# Mutating a helical minibinder against a DapH/DapD/GlmU-related protein

The target is a bacterial DapH/DapD/GlmU-related protein, represented by a sequence that may be only one of its domains.

Target sequence: MNIGSRTALGPGTKILTANHDLSDPLQRAGAVIHQGVTIGKGCWIGANVTILPGVTIADGSVIGAGAVITKDTPPHSLSAGVPAVKIKDLPR

Starting binder, a three-helix design of 63 residues: SAERMRVDQLIDFRAADYIDQGLDRRIMRRVAEEVIEEYGLSPRERRIAYDYAMMMGAAWENS

In silico complex, binder last:
């Protein structure tokens, strides 16, 4: 897991980096897979955000409190909700 | 709580408008004041807004 400079993380925010191989229909919680999270520079991540394994939070992302980030975020954007979606573009 | 989450979100959404200026405690106090006025926050909600904004501004300063 990597976190870029000038990135603020709110309290209670969870970064998840372990998952399971799902390929076996008889055991969906299969072998553990480690999928890193990358958080870019200049991000503002609100309180109680959950970031799923393998996600990249691009530079300049703002994440609203309580969001669940299931996919990469676009750079210089505001995202929020469960699952999180881009709400708007931000300057730069 | 749901109340705290809503207020925290309002702060984060307004902070996004100031991201290019830096989100230090001075800017975040302004953010909190703008949210309080715009949404007519109750006294309890005002405390949540200031506490969150100041904590997040401090986190930004230390980043």
């Amino acid at each position: 897991m990597n976190i870029g400079s000038r990135t603020a993380l709110g309290p209670g925010t969870k970064i998840l980096t372990a998952n399971h191989d799902l390929s076996d229909p008889l055991q969906r919680a299969g072998a553990v897979i480690h999928q890193g999270v990358t958080i870019g520079k200049g991000c503002w991540i609100g309180a109680n955000v959950t970031i799923l394994p393998g996600v990249t939070i691009a530079d300049g992302s703002v994440i609203g409190a309580g969001a669940v980030i299931t996919k990469d975020t676009p750079p210089h954007s505001l995202s929020a909700g469960v699952p999180a979606v881009k709400i708007k573009d931000l300057p730069r | 709580s749901a109340e705290r989450m809503r207020v925290d979100q309002l702060i984060d959404f307004r902070a996004a408008d100031y991201i290019d200026q830096g989100l230090d405690r001075r800017i975040m106090r302004r953010v909190a004041e703008e949210v309080i006025e715009e949404y007519g926050l109750s006294p309890r909600e005002r405390r949540i807004a200031y506490d969150y904004a100041m904590m997040m501004g401090a986190a930004w300063e230390n980043s």

The site on the target combines loop residues, including Arg6 to Pro11 and Trp44 to Asn48, with strand residues such as Val62, Leu78, Ala80 and Lys88. Every structure and binding outcome here is computed, and none is measured. Each trial mutates the incumbent, the best binder so far, and is compared with it.

## Trial 1: tyrosine 52 to glutamate, serine 63 to methionine

When these mutations are introduced, the predicted complex is much weaker. In the incumbent, Tyr52 of helix 3 rests against the target's Ala47 and hydrogen-bonds to its backbone, while the terminal Ser63 lies on the target's Arg6 and Thr7. Glutamate replaces the ring with a charge, and methionine adds nonpolar bulk. The variant has no reliable placement, and either mutation could be responsible.

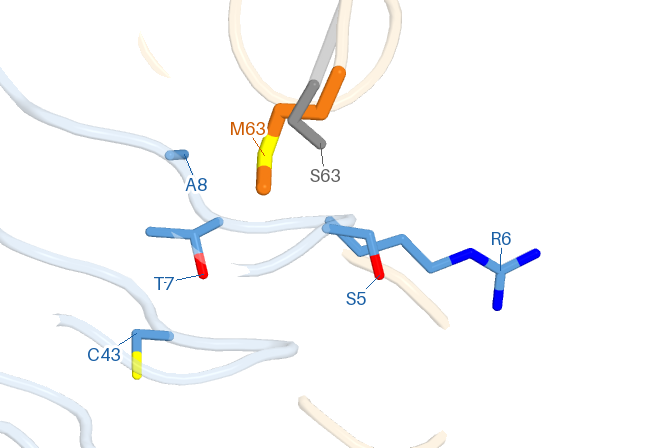
Serine 63 to methionine, overlaid on the incumbent's pose near target Arg6 and Thr7, with the old side chain gray, the new one orange and target residues blue. Only one of the repeated predictions is pictured each time, with dashes for its possible hydrogen bonds; some don't hold up in repeat predictions, and the text doesn't count them.

## Trial 2: aspartate 8 to glycine, methionine 56 to tryptophan

This double change greatly hurts predicted binding. Asp8 in helix 1 only grazes the target's Ala47 and Ala65, whereas Met56 in helix 3 fits against the target's Gly10 and Trp44. Glycine may loosen the helix, and a rigid indole may crowd the space that methionine fills, but no dependable complex emerges to distinguish these possibilities.

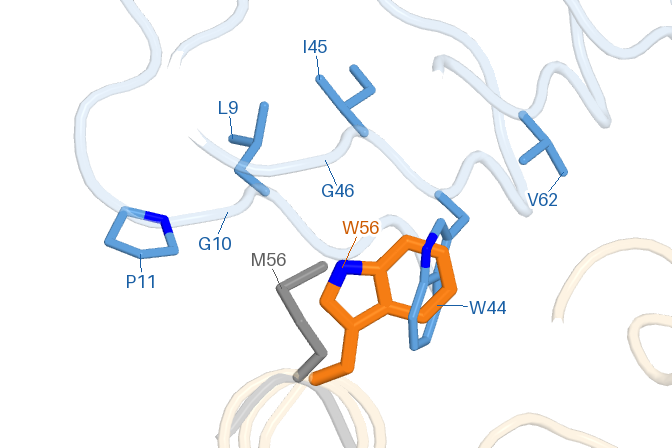
Methionine 56 to tryptophan, overlaid near target Gly10 and Trp44.

## Trial 3: isoleucine 48 to methionine

This variant is classed by prediction as strongly affinity-lowering. Ile48 in helix 3 has no lasting contact with the target, yet its replacement leaves the binding mode uncertain. The contacts do not explain this, although altered packing within the binder is possible.

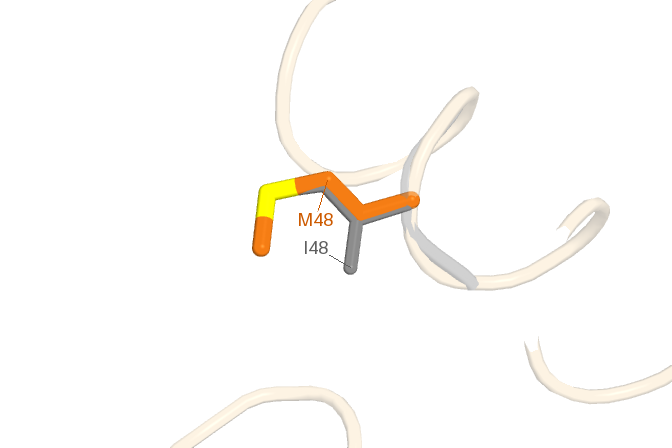
Isoleucine 48 to methionine, overlaid on the incumbent's pose, with no target residue close enough to draw.

## Trial 4: leucine 23 to proline, tyrosine 52 to isoleucine

According to the model, this pair likely diminishes binding severely. The binder's loop residue Leu23 normally leans on the target's Trp44, and proline both shortens its reach and constrains the loop. Isoleucine at 52 lacks the hydroxyl that presumably bonds to the backbone of target Ala47. Either could account for the unsettled docking.

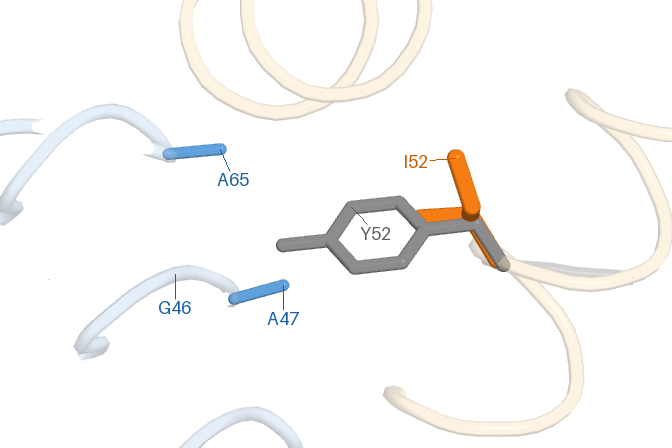
Tyrosine 52 to isoleucine, overlaid near target Gly46, Ala47 and Ala65.

## Trial 5: serine 63 to tryptophan

With this mutation, predicted binding goes down sharply. Trp63 keeps the serine's contacts with target Arg6 and Thr7 and also reaches target Ile3, so a wider footprint does not ensure a better design. A bulky aromatic group may suit this polar stretch poorly, though the contacts alone do not show why.

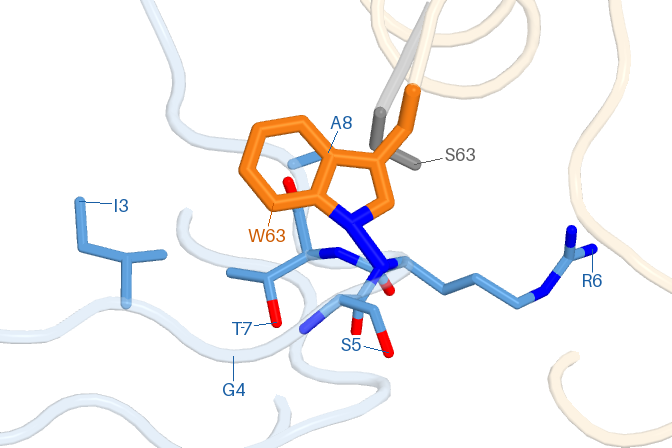
Serine 63 to tryptophan beside target Ile3, Arg6 and Thr7.

## Trial 6: methionine 28 to tyrosine

This mutation counts as a heavy loss for predicted binding. Met28 in helix 2 is part of the nonpolar group surrounding the target's Trp44, and with tyrosine the binder finds no convincing position. Because the mutation is made alone, it suggests that flexible methionine fits beside the indole in a way that a larger, rigid ring cannot.

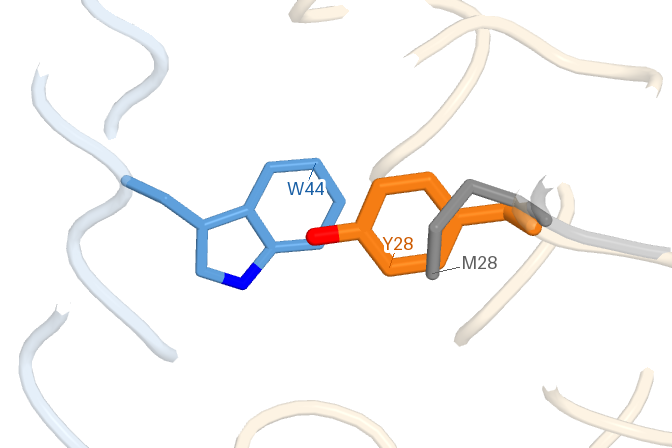
Methionine 28 to tyrosine, overlaid beside target Trp44.

## Trial 7: phenylalanine 13 to tyrosine, tyrosine 52 to phenylalanine

When both are introduced, the modelled complex is far weaker. Phe13 in helix 1 covers the target's Leu78 and Ala80, a nonpolar patch where an added hydroxyl may go unsatisfied. Phe52, conversely, loses the hydroxyl available to the backbone of target Ala47. These small changes together leave the complex ill-defined, and their effects cannot be separated.

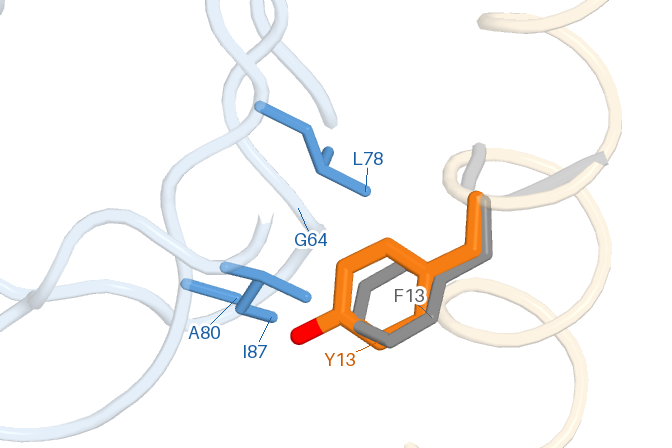
Phenylalanine 13 to tyrosine, overlaid near target Leu78 and Ala80.

## Trial 8: alanine 15 to tyrosine, methionine 56 to asparagine

The combined change is predicted to hurt binding badly. Ala15 in helix 1 and Met56 both touch the target's Trp44. Tyrosine may be too large for the alanine's place, while asparagine is shorter and more polar than methionine. Without a trustworthy structure, both explanations remain inferences.

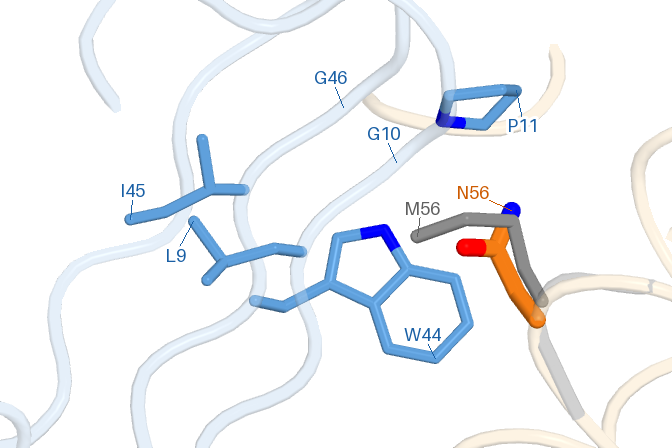
Methionine 56 to asparagine, overlaid near target Gly10 and Trp44.

## Trial 9: proline 43 to aspartate, alanine 58 to glutamate

This variant is computed to be affinity-enhancing and becomes the incumbent. Neither helix 3 position holds a stable contact with the target before or after mutation, and the binder's Ile19 actually loses its contact with target Val62. The interface therefore offers no explanation. Aspartate near a helix's amino end can stabilize it, which is one possible indirect route.

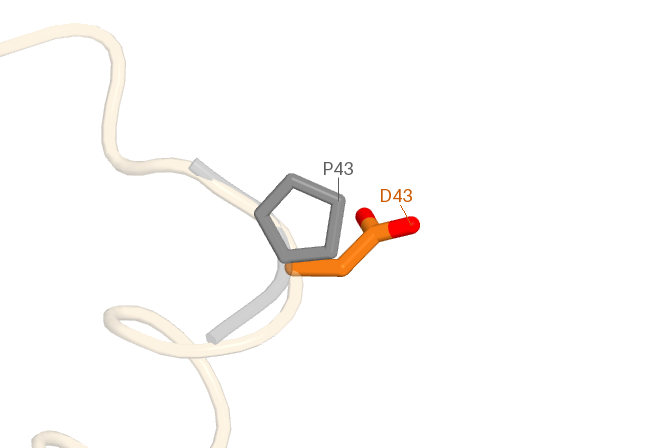
Proline 43 to aspartate, with no target residue close enough to draw.

## Trial 10: leucine 23 to valine

The model indicates that this mutation likely diminishes binding greatly. Valine preserves the hydrophobic character of the binder's loop, but no clear binding mode survives. Like the proline tried earlier, it is shorter than leucine, suggesting that this position needs enough length to reach the target's Trp44.

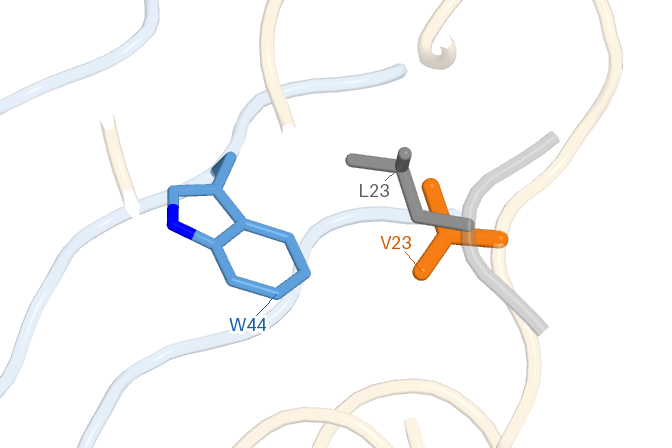
Leucine 23 to valine beside target Trp44.

## Trial 11: glutamine 21 to glutamate, glutamate 45 to glutamine

Here predicted binding falls steeply. Neither Gln21 in helix 1 nor Glu45 in helix 3 consistently touches the target, and the exchange moves a negative charge without altering the total. The contacts cannot account for the resulting uncertainty in the binder's placement.

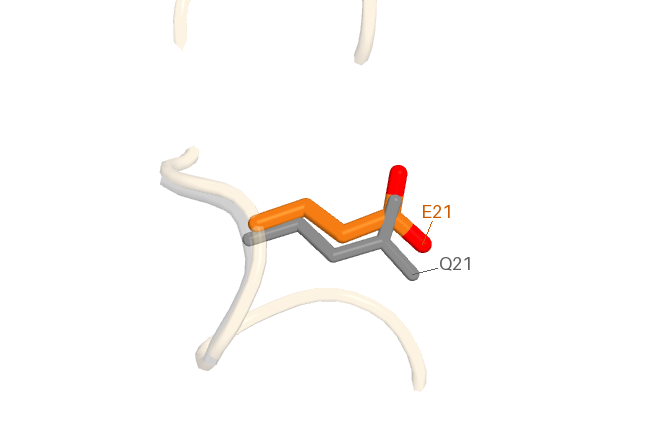
Glutamine 21 to glutamate, overlaid on the incumbent's pose, with no target residue close enough to draw.

## Trial 12: phenylalanine 13 to leucine, tyrosine 52 to methionine

This pair amounts to a major setback for predicted binding. Leucine offers the target's Leu78 and Ala80 less surface than the phenyl ring does, and methionine cannot reproduce tyrosine's hydrogen bonding at target Ala47. The complex is left unresolved, suggesting that hydrophobicity alone is insufficient at one or both positions.

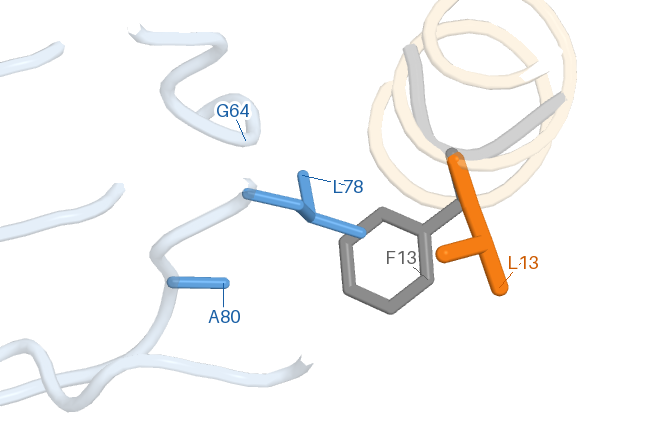
Phenylalanine 13 to leucine, overlaid near target Leu78 and Ala80.

## Trial 13: methionine 28 to isoleucine, methionine 56 to histidine

With these mutations in place, the complex is expected to be much weaker. Both methionines adjoin the target's Trp44, and in this incumbent Met56 also meets target Leu9 and Gly10. A branched side chain and a polar ring may each conform less well than an unbranched chain, but the model gives no firm arrangement to inspect.

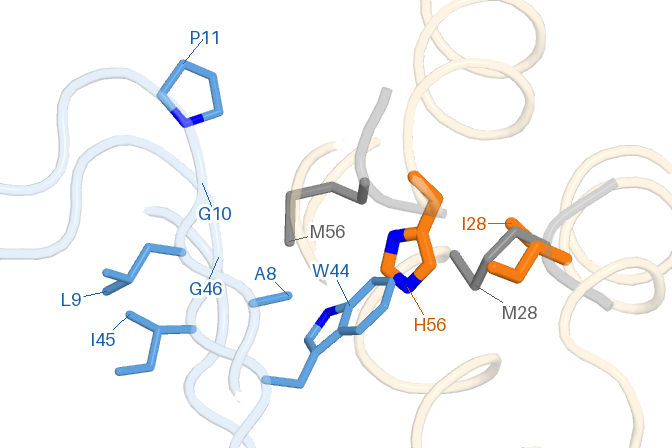
Methionine 28 to isoleucine and methionine 56 to histidine, overlaid near target Leu9, Gly10 and Trp44.

## Trial 14: glutamate 37 to alanine

This change hurts computed binding considerably. Glu37 in helix 2 makes no persistent contact with the target, yet the alanine variant cannot be positioned reliably. Any effect is presumably indirect, since no interface contact explains it.

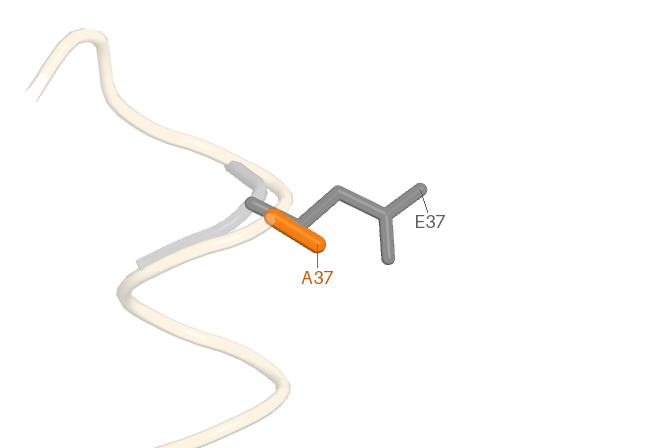
Glutamate 37 to alanine, overlaid on the incumbent's pose, with no target residue close enough to draw.

## Trial 15: alanine 16 to tyrosine, methionine 28 to isoleucine

This variant is predicted to be markedly affinity-lowering. Ala16 in helix 1 nestles among the target's Val62, Leu78 and Leu90, probably with little room for a ring. Isoleucine at 28 again alters the packing against target Trp44, so the doubtful docking cannot be assigned to tyrosine alone.

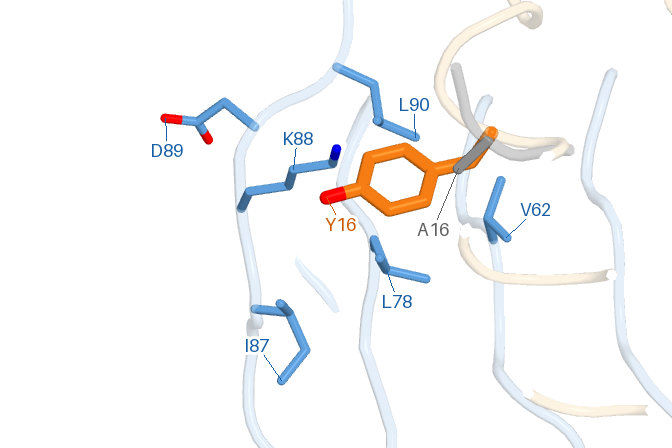
Alanine 16 to tyrosine, overlaid among target Val62, Leu78 and Leu90.

## Trial 16: tyrosine 52 to isoleucine, serine 63 to aspartate

By the model's account, these mutations likely reduce binding drastically. Aspartate might seem a good partner for the target's Arg6, which Ser63 touches, but it arrives with the loss of the tyrosine that anchors to target Ala47. No credible complex results, and the value of the aspartate itself remains unknown.

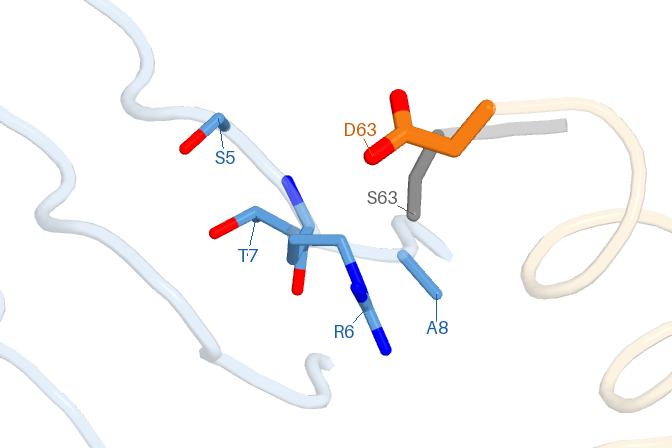
Serine 63 to aspartate, overlaid near target Arg6 and Thr7.

## Trial 17: methionine 56 to lysine, tryptophan 60 to threonine

Predicted binding drops a long way with this pair, and the binder's orientation becomes uncertain. Lysine brings a charge to the position facing target Leu9, Gly10 and Trp44. Threonine removes the broad ring that Trp60, also in helix 3, lays against target Trp44. Both plausibly erode the nonpolar cover around that residue.

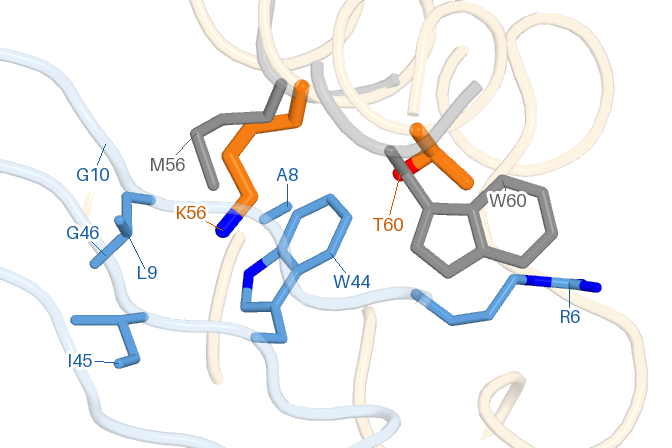
Methionine 56 to lysine and tryptophan 60 to threonine, overlaid near target Leu9, Gly10 and Trp44.

## Trial 18: aspartate 8 to tyrosine, glutamate 37 to alanine

This pair ranks as a win for predicted binding, and both mutations are carried forward. Where Asp8 only brushed the target, Tyr8 settles against target Ala47, although the binder's Met5 loses contact with target Gly66. Ala37 makes no steady contact. Since Ala37 alone fared much worse in the same incumbent, the gain probably comes from tyrosine, whose ring suits a small nonpolar surface better than a carboxylate does.

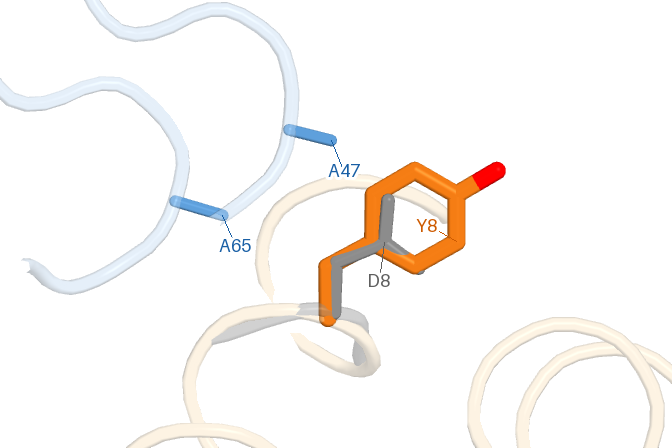
Aspartate 8 to tyrosine beside target Ala47 and Ala65.

## Trial 19: glutamate 58 to alanine

When alanine is restored, the predicted complex is tighter, and the variant becomes the incumbent. Neither residue at 58 engages the target steadily, but the binder's Asp20 gains a contact with target Pro91, perhaps through a small shift in the complex. Glutamate is thus dispensable in this background, hinting that Asp43 supplied the benefit in trial 9.

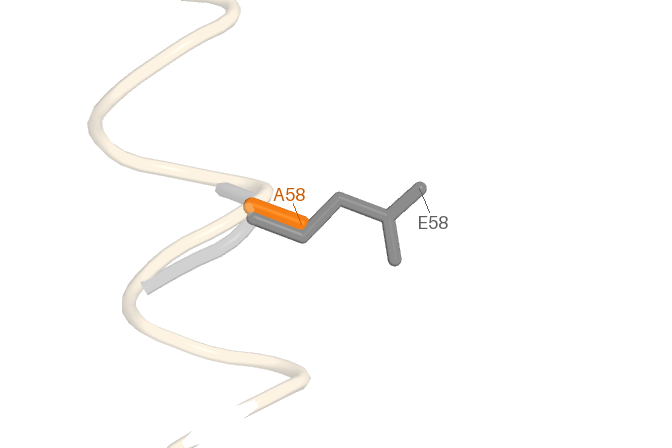
Glutamate 58 to alanine, with no target residue close enough to draw.

## The resulting design

The best design is that of trial 19: SAERMRVYQLIDFRAADYIDQGLDRRIMRRVAEEVIAEYGLSDRERRIAYDYAMMMGAAWENS

It differs from the start by aspartate 8 to tyrosine, glutamate 37 to alanine and proline 43 to aspartate. Its predicted binding is far better, and its interface is modelled with confidence.

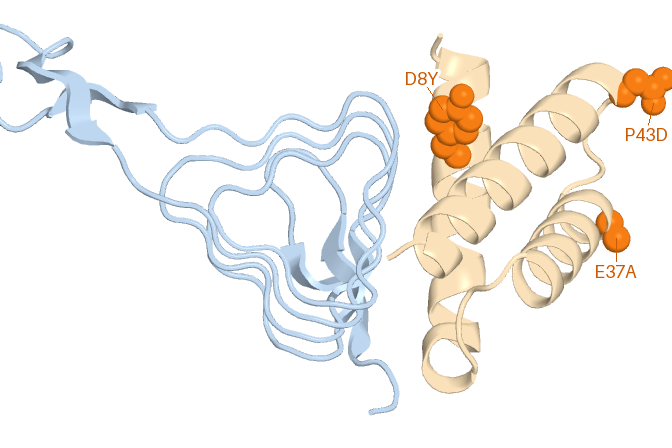
The final complex, with the target pale blue, the binder pale orange and the side chains that differ from the start as orange spheres.

## What the target wants from a binder

The predictions favor a close nonpolar enclosure of the target's Trp44, formed by the binder's Ala15, Leu23, Met28, Met56 and Trp60, with Asp12 hydrogen-bonding to that tryptophan and to the backbone of target Ala65. Single mutations support leucine's reach at 23 and methionine's flexibility at 28.

At target Ala47, the favored binder presents Tyr8 for packing and Tyr52 for both packing and a backbone hydrogen bond. Over the target's strands it keeps aromatic Phe13 and small Ala16, with Asp17 forming a salt bridge to target Lys88. Small, polar Ser63 bonds to the backbone of target Thr7. The preferences at binder positions 13, 15, 16, 52, 56 and 60 rest only on paired mutations, and Asp12 and Asp17 are untested.

The predictions disfavor added bulk at close-fitting positions or at the binder's carboxyl terminus, shorter or polar replacements around target Trp44, and removal of Tyr52. Binder positions outside the interface also shift predicted binding in both directions, so they should not be assumed free to vary.